The target is a DUF6916 domain-containing protein from Acidovorax. Its site is a patch of strands, edged by loops and a little helix, and the binder is an antibody Fv. All structures and binding effects here come from computation rather than measurement.

Target sequence: MSTTFEPVSAVVGSRFVAHTQHGPVELVLTEATERERGHLPEQFRTPFSLLFHGPDQPRLSQDTYTLDHSELGRVQWMLVPVMPDTRTPNVARYEALFG

Starting binder: VH: EVQLVQSGAEVKKPGSSVKVSCKASGGTSDFLASNWVRQAPGQGLEWMGGIVPVLRTSNYAQKFQGRVTITADESTSTAYMELSSLRSEDTAVYFCARPLKGRIFPFDIWGQGTMVTVSS VL: QSVLTQPPSASGTPGLRVTISCSGSSSDIDRLIVNWYQHLPGTAPKLLIHSNNKRPSGVPDRFSGSKSGTSASLAISGLQSEDEADYYCAASDNSLFVTVFGGGTKLTVL

Here is the predicted structure of the unmutated complex.
Amino acid sequence: MSTTFEPVSAVVGSRFVAHTQHGPVELVLTEATERERGHLPEQFRTPFSLLFHGPDQPRLSQDTYTLDHSELGRVQWMLVPVMPDTRTPNVARYEALFG
Amino acid sequence: EVQLVQSGAEVKKPGSSVKVSCKASGGTSDFLASNWVRQAPGQGLEWMGGIVPVLRTSNYAQKFQGRVTITADESTSTAYMELSSLRSEDTAVYFCARPLKGRIFPFDIWGQGTMVTVSS
Amino acid sequence: QSVLTQPPSASGTPGLRVTISCSGSSSDIDRLIVNWYQHLPGTAPKLLIHSNNKRPSGVPDRFSGSKSGTSASLAISGLQSEDEADYYCAASDNSLFVTVFGGGTKLTVL
Repeated sequence: MSTTFEPVSAVVGSRFVAHTQHGPVELVLTEATERERGHLPEQFRTPFSLLFHGPDQPRLSQDTYTLDHSELGRVQWMLVPVMPDTRTPNVARYEALFG
Repeated sequence: EVQLVQSGAEVKKPGSSVKVSCKASGGTSDFLASNWVRQAPGQGLEWMGGIVPVLRTSNYAQKFQGRVTITADESTSTAYMELSSLRSEDTAVYFCARPLKGRIFPFDIWGQGTMVTVSS
Repeated sequence: QSVLTQPPSASGTPGLRVTISCSGSSSDIDRLIVNWYQHLPGTAPKLLIHSNNKRPSGVPDRFSGSKSGTSASLAISGLQSEDEADYYCAASDNSLFVTVFGGGTKLTVL
């Protein structure tokens, strides 16, 4: 069963723990955004994206991580590093895309 | 049960600074953020700012930008709010607040409040 | 900077229902998460509603929150004399790590 938008959108602003070979890294889910379906057939879910903030160090590379969350349990999502916000250059940002 | 205990009331002169402490006790101090809210006499609640220690980020309401500094000492489970260049309008009760477990907002646990009086 | 507008006062009759509104100066409220606090002067505020419409543990189910369009609402059913207090909405943006309180509503129970 693939991840759906509503349960994740309900936990925006919450902590996730990403497990890496160098130990756990705490992330905060800061955004959950549905994307336009366009002409997707109805059997496909509406695409959505998640944005995470993390500490500047350590930086995560693009990979699939096991993430633990107090309400969602354990999930495995691919995180892609994205450009830092110029207002917070010391905060690492990561995107997860679904759909 | 976690409690937030703030430092005692202060009387300050205009132009000076105040630093209020907020210590978590009585359980785990596993908080994602620490925030400060004030209430001046006859006025409503006003968010001043907060800190997210794991991200080493802080943010402040525009009204206080440049005058407020919020810090945290995780080893002592204590947060601090320092407000500089005090004016009579800064007379207020200052609250520290902790968000719901594992979140950055909203505020579930509050300190008892610290009265700061600014008078000449 | 966003401004949240609440009526400065409201009144209700014991046993009946009262609603308290919260509206933004623009359509910002639609994109933000709205929370509600109860405040008895001389005490610390208490969280009543989080995430637009969720109740924390220990808050009676006669308190409910909703958000529609550019406004949010707190409803109190079965109104009791101890509900006489100040009520604040607050809107939060988790991406910017910023929140703002409404001006507050003084509720009188008649």

Numbering runs sequentially along each chain. H: and L: mark the binder's heavy and light chains, and unprefixed residues belong to the target. Each step alters the baseline, the best design so far.

Is there any binding benefit from H:L32W/H:R103P?

Prediction: None. It's a large liability, and no reliable bound pose emerges. In the baseline, H:Leu32 in CDR-H1 rests against Arg15 and Val28, while H:Arg103 in CDR-H3 hydrogen-bonds to the Ala10 backbone and forms a salt bridge with Glu71. Tryptophan may crowd the site, or proline may distort the loop.

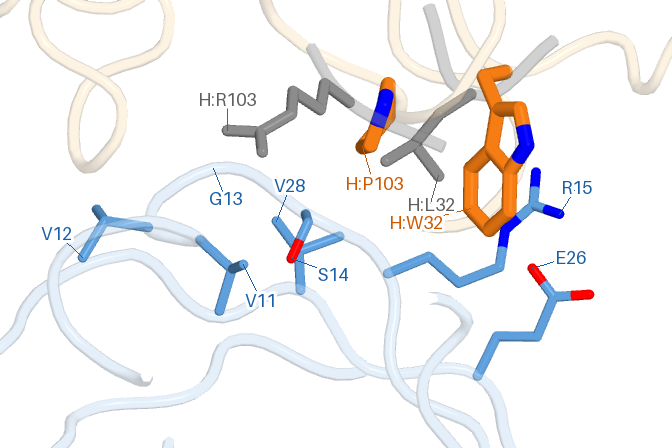
H:L32W/H:R103P overlaid on the earlier pose near Gly13, Arg15 and Val28, with old side chains gray, new ones orange and target residues blue. Dashes in these pictures mark polar contacts in a single prediction; only those that persist from model to model count as bonds in the text.

Does H:G102R/L:N94L tighten or loosen the complex?

Prediction: It loosens the modelled complex. H:Arg102 keeps glycine's backbone hydrogen bond to Arg15 but brings positive charge beside it, probably causing repulsion. In CDR-L3, L:Leu94 touches Thr30, whereas asparagine touched Val12 and Gly13.

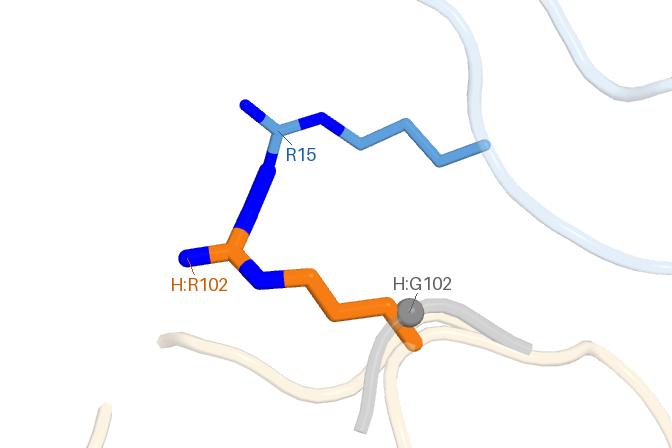
H:G102R beside Arg15.

Is the H:S58A/H:G102D version a better binder than the baseline?

Prediction: No, it's a poorer binder. H:Asp102 adds a salt bridge to Arg15 and a hydrogen bond to Ser70, and H:58 makes no lasting contact as serine or alanine. However, H:Leu32 leaves Arg15 and Val28, and H:Leu55 leaves Val28. Attractive new contacts need not improve the whole design.

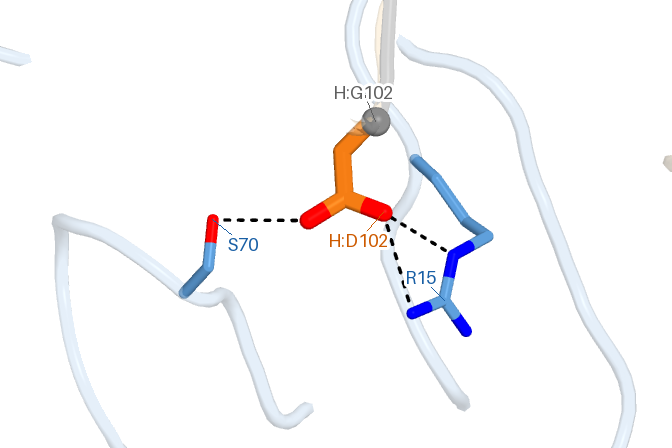
H:G102D with Arg15 and Ser70.

Which way does H:F31A/L:N94A shift affinity?

Prediction: Neither way; affinity likely stays about the same. H:Phe31 only grazed Arg15, so alanine has little to lose. L:Ala94 exchanges Val12 and Gly13 for Thr30, and H:Leu32 again disengages, suggesting that its contacts are dispensable.

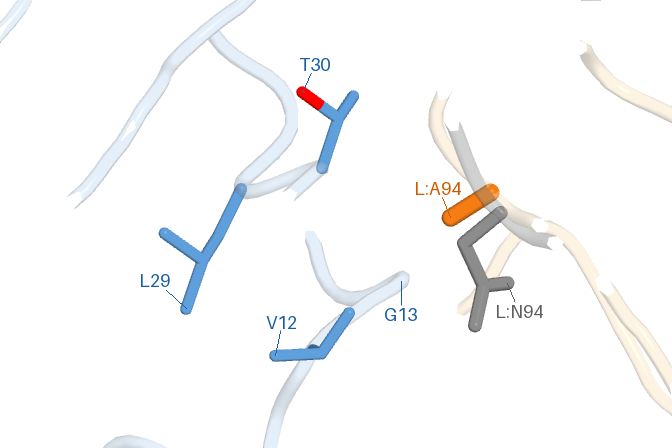
L:N94A near Val12, Gly13 and Thr30.

Does binding gain anything from H:T57S/H:I104A?

Prediction: Nothing. It's a severe liability, leaving no trustworthy pose. H:Thr57 in CDR-H2 lay against Val91, and H:Ile104 covered Gly13 and Val28 while bonding backbone to backbone with Gly13. Both substitutions remove nonpolar surface, which plausibly undermines the fit.

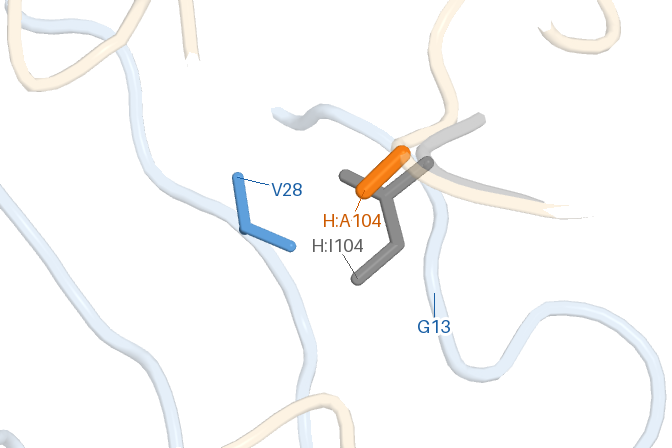
H:I104A near Gly13 and Val28.

In the model, is the complex tighter or looser with H:R56V/H:R103D?

Prediction: Much looser. H:Arg56 only brushed Gln57, and valine makes no lasting contact. H:Asp103 loses the links to Ala10 and Glu71 and scarcely reaches Gly13 and Ser14. A short acidic side chain probably suits neither this surface nor the nearby glutamate.

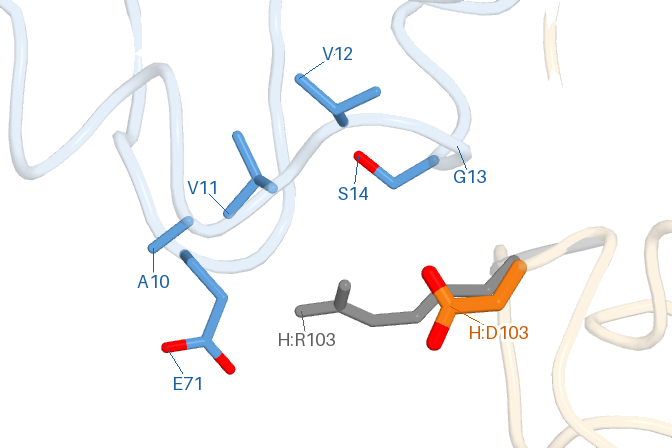
H:R103D near Ala10, Gly13, Ser14 and Glu71.

Does the H:T57I/H:R103F version bind better than the baseline?

Prediction: Yes, it's the better binder, and it becomes the baseline. H:Ile57 keeps the Val91 contact with a more hydrophobic side chain. H:Phe103 gives up Ala10 and Glu71 but lies across Val11, Gly13 and Ser14. Burying nonpolar surface may outweigh the lost salt bridge, though neither substitution can claim the gain alone.

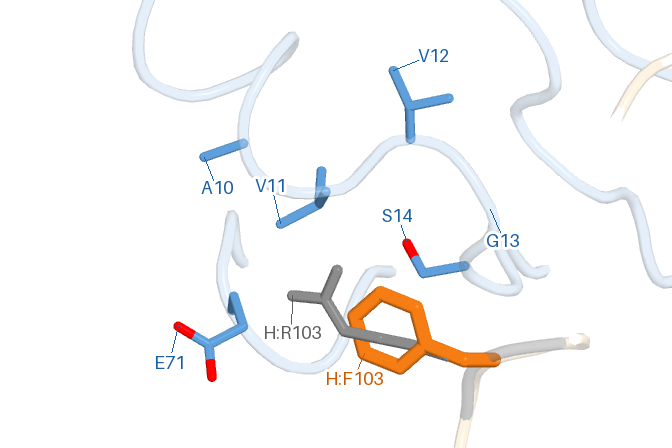
H:R103F near Val11, Gly13, Ser14 and Glu71.

In which direction does H:L55I/H:F103R move affinity?

Prediction: Downward; affinity likely drops. H:Ile55 retains His53 and Gly54 but trades Val91 for Val28. H:Arg103 recovers its bonds to Ala10 and Glu71 while losing Val11 and Gly13. This fits a preference for phenylalanine, although the changed branching at H:55 could also matter.

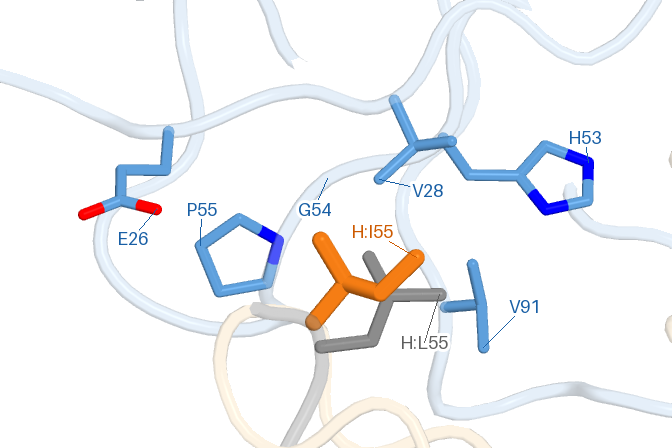
H:L55I among Val28, His53, Gly54 and Val91.

Is any binding benefit to be had from H:L55E/L:I33V?

Prediction: None. It's a major liability. L:Val33 in CDR-L1 meets Val12 just as isoleucine did, but H:Glu55 loses His53 and Gly54, keeping only Val91. A charge in leucine's largely nonpolar seat is the likelier cause.

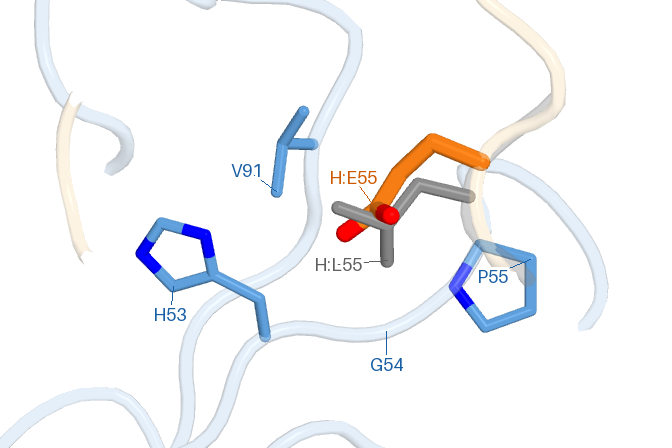
H:L55E near His53, Gly54 and Val91.

Does H:V54G/H:F103H tighten or loosen the modelled complex?

Prediction: It loosens it greatly, and the pose becomes uncertain. Glycine removes the side chain with which H:Val54 touched Arg15 and Glu26. Histidine offers Val11, Gly13 and Ser14 a smaller, more polar ring. Either change could be responsible.

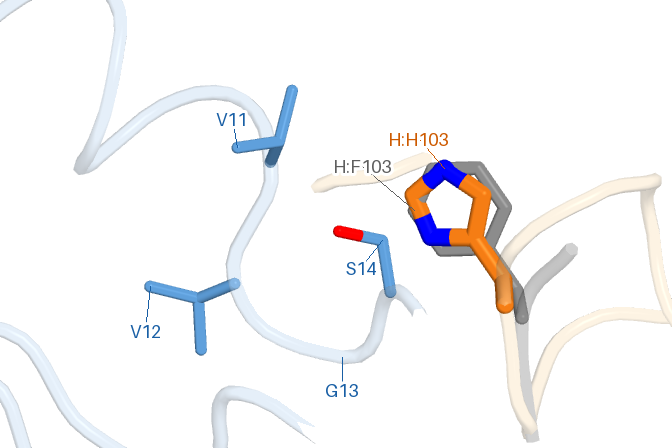
H:F103H near Val11, Gly13 and Ser14.

Is the L:N94Y/L:F97L version a better binder than the baseline?

Prediction: Yes, it's better, and both substitutions carry forward. L:Asn94 touched only Thr30 in the baseline, whereas tyrosine spans Val12, Gly13 and Thr30. L:Leu97 keeps His53 but releases Thr88 and Val91, and L:Ser95 gains a backbone hydrogen bond to His53. Wider coverage and a resettled CDR-L3 may both help.

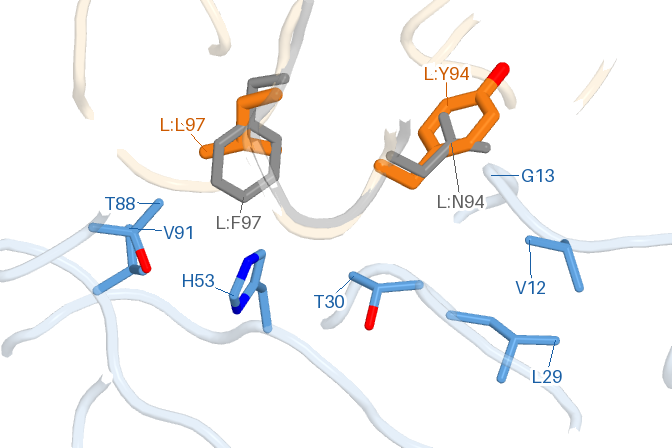
L:N94Y/L:F97L with Val12, Gly13, Thr30, His53, Thr88 and Val91.

Which way does H:G102D/L:K54R shift affinity?

Prediction: Upward; affinity likely rises, making this the baseline. H:Asp102 again adds bonds to Arg15 and Ser70. In CDR-L2, L:Lys54 hardly reached Ala10, but arginine hydrogen-bonds to its backbone and pairs with Glu71, taking over the partners that H:Arg103 once held. Aspartate appeared earlier in a weaker design, so its value may depend on context, or L:Arg54 may supply the gain.

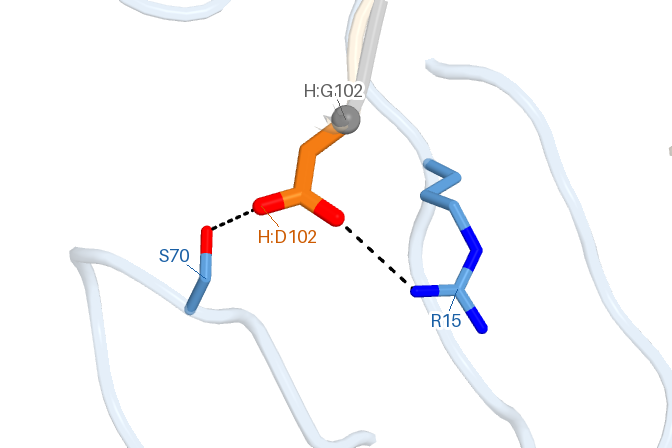
H:G102D with Arg15 and Ser70.

Does binding benefit from L:Y94M/L:L96N?

Prediction: No real benefit, no real harm, so the baseline stays. L:Met94 covers Val12, Gly13 and Thr30 as tyrosine did, suggesting that a ring is unnecessary. L:Asn96 drops leucine's contact with Arg87 at little apparent cost.

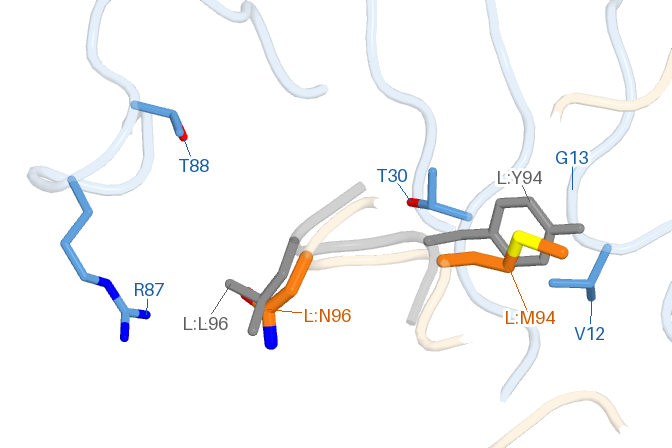
L:Y94M/L:L96N near Val12, Gly13, Thr30 and Arg87.

In the model, does H:I104V/L:L96Y tighten or loosen the complex?

Prediction: Neither; it is essentially unchanged, and the baseline stands. H:Val104 preserves the Gly13 backbone bond and the Val28 contact, so a slightly smaller branched side chain seems sufficient. L:Tyr96 adds a hydrogen bond to Arg87, perhaps offset by L:Ser95 losing its bond to His53.

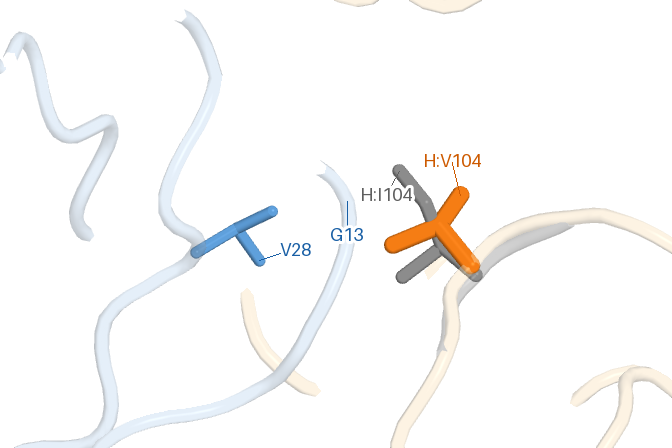
H:I104V with Gly13 and Val28.

Does the H:F103K/L:Y94W version bind better than the baseline?

Prediction: No, it's a far poorer binder. L:Trp94 keeps tyrosine's partners, but H:Lys103 loses Val11. Elsewhere, L:Ile33 leaves Val12, and L:Arg54 parts from Ala10 and Glu71. Lysine's charge may displace that arginine, though tryptophan's bulk could contribute.

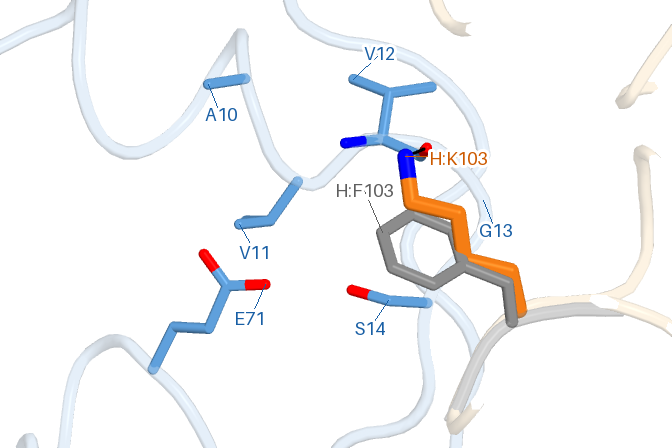
H:F103K near Ala10, Val11, Gly13, Ser14 and Glu71.

The best design overall carries H:T57I/H:G102D/H:R103F/L:K54R/L:N94Y/L:F97L. It is predicted to bind far better than the starting Fv, with a confidently modelled interface.

Final binder: VH: EVQLVQSGAEVKKPGSSVKVSCKASGGTSDFLASNWVRQAPGQGLEWMGGIVPVLRISNYAQKFQGRVTITADESTSTAYMELSSLRSEDTAVYFCARPLKDFIFPFDIWGQGTMVTVSS VL: QSVLTQPPSASGTPGLRVTISCSGSSSDIDRLIVNWYQHLPGTAPKLLIHSNNRRPSGVPDRFSGSKSGTSASLAISGLQSEDEADYYCAASDYSLLVTVFGGGTKLTVL

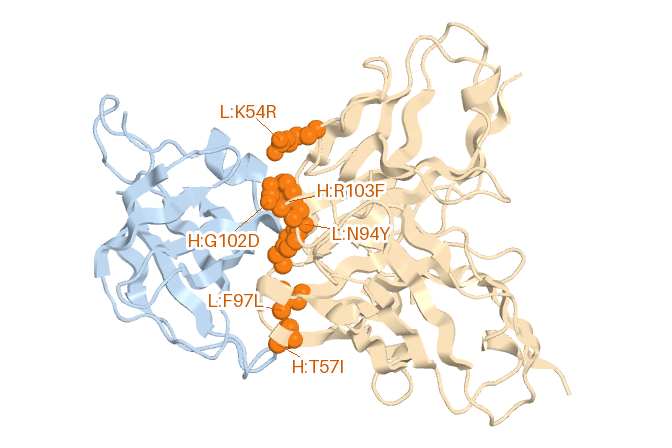
The whole final complex, with the target pale blue, the binder pale orange and side chains that differ from the start as orange spheres.

So what does this target want? With the caution that substitutions were tested in pairs, the predictions favor a CDR-H3 that bonds through its backbone to Gly13 and Arg15, with phenylalanine at H:103 over Val11, Gly13 and Ser14, and isoleucine or valine at H:104 against Val28. They favor hydrophobic H:Val54, H:Leu55 and H:Ile57 along the surface from Val28 to Val91, and tyrosine or methionine at L:94 across Val12, Gly13 and Thr30. L:Leu97 sits against His53, while L:96 is tolerant.

Charge is favored where it has a partner, with H:Asp102 at Arg15 and L:Arg54 at Glu71, taken together. The predictions argue against positive charge at H:102, an acid at H:55, proline or polar replacements for H:Phe103, and cutting H:54 or H:104 down to the smallest side chains.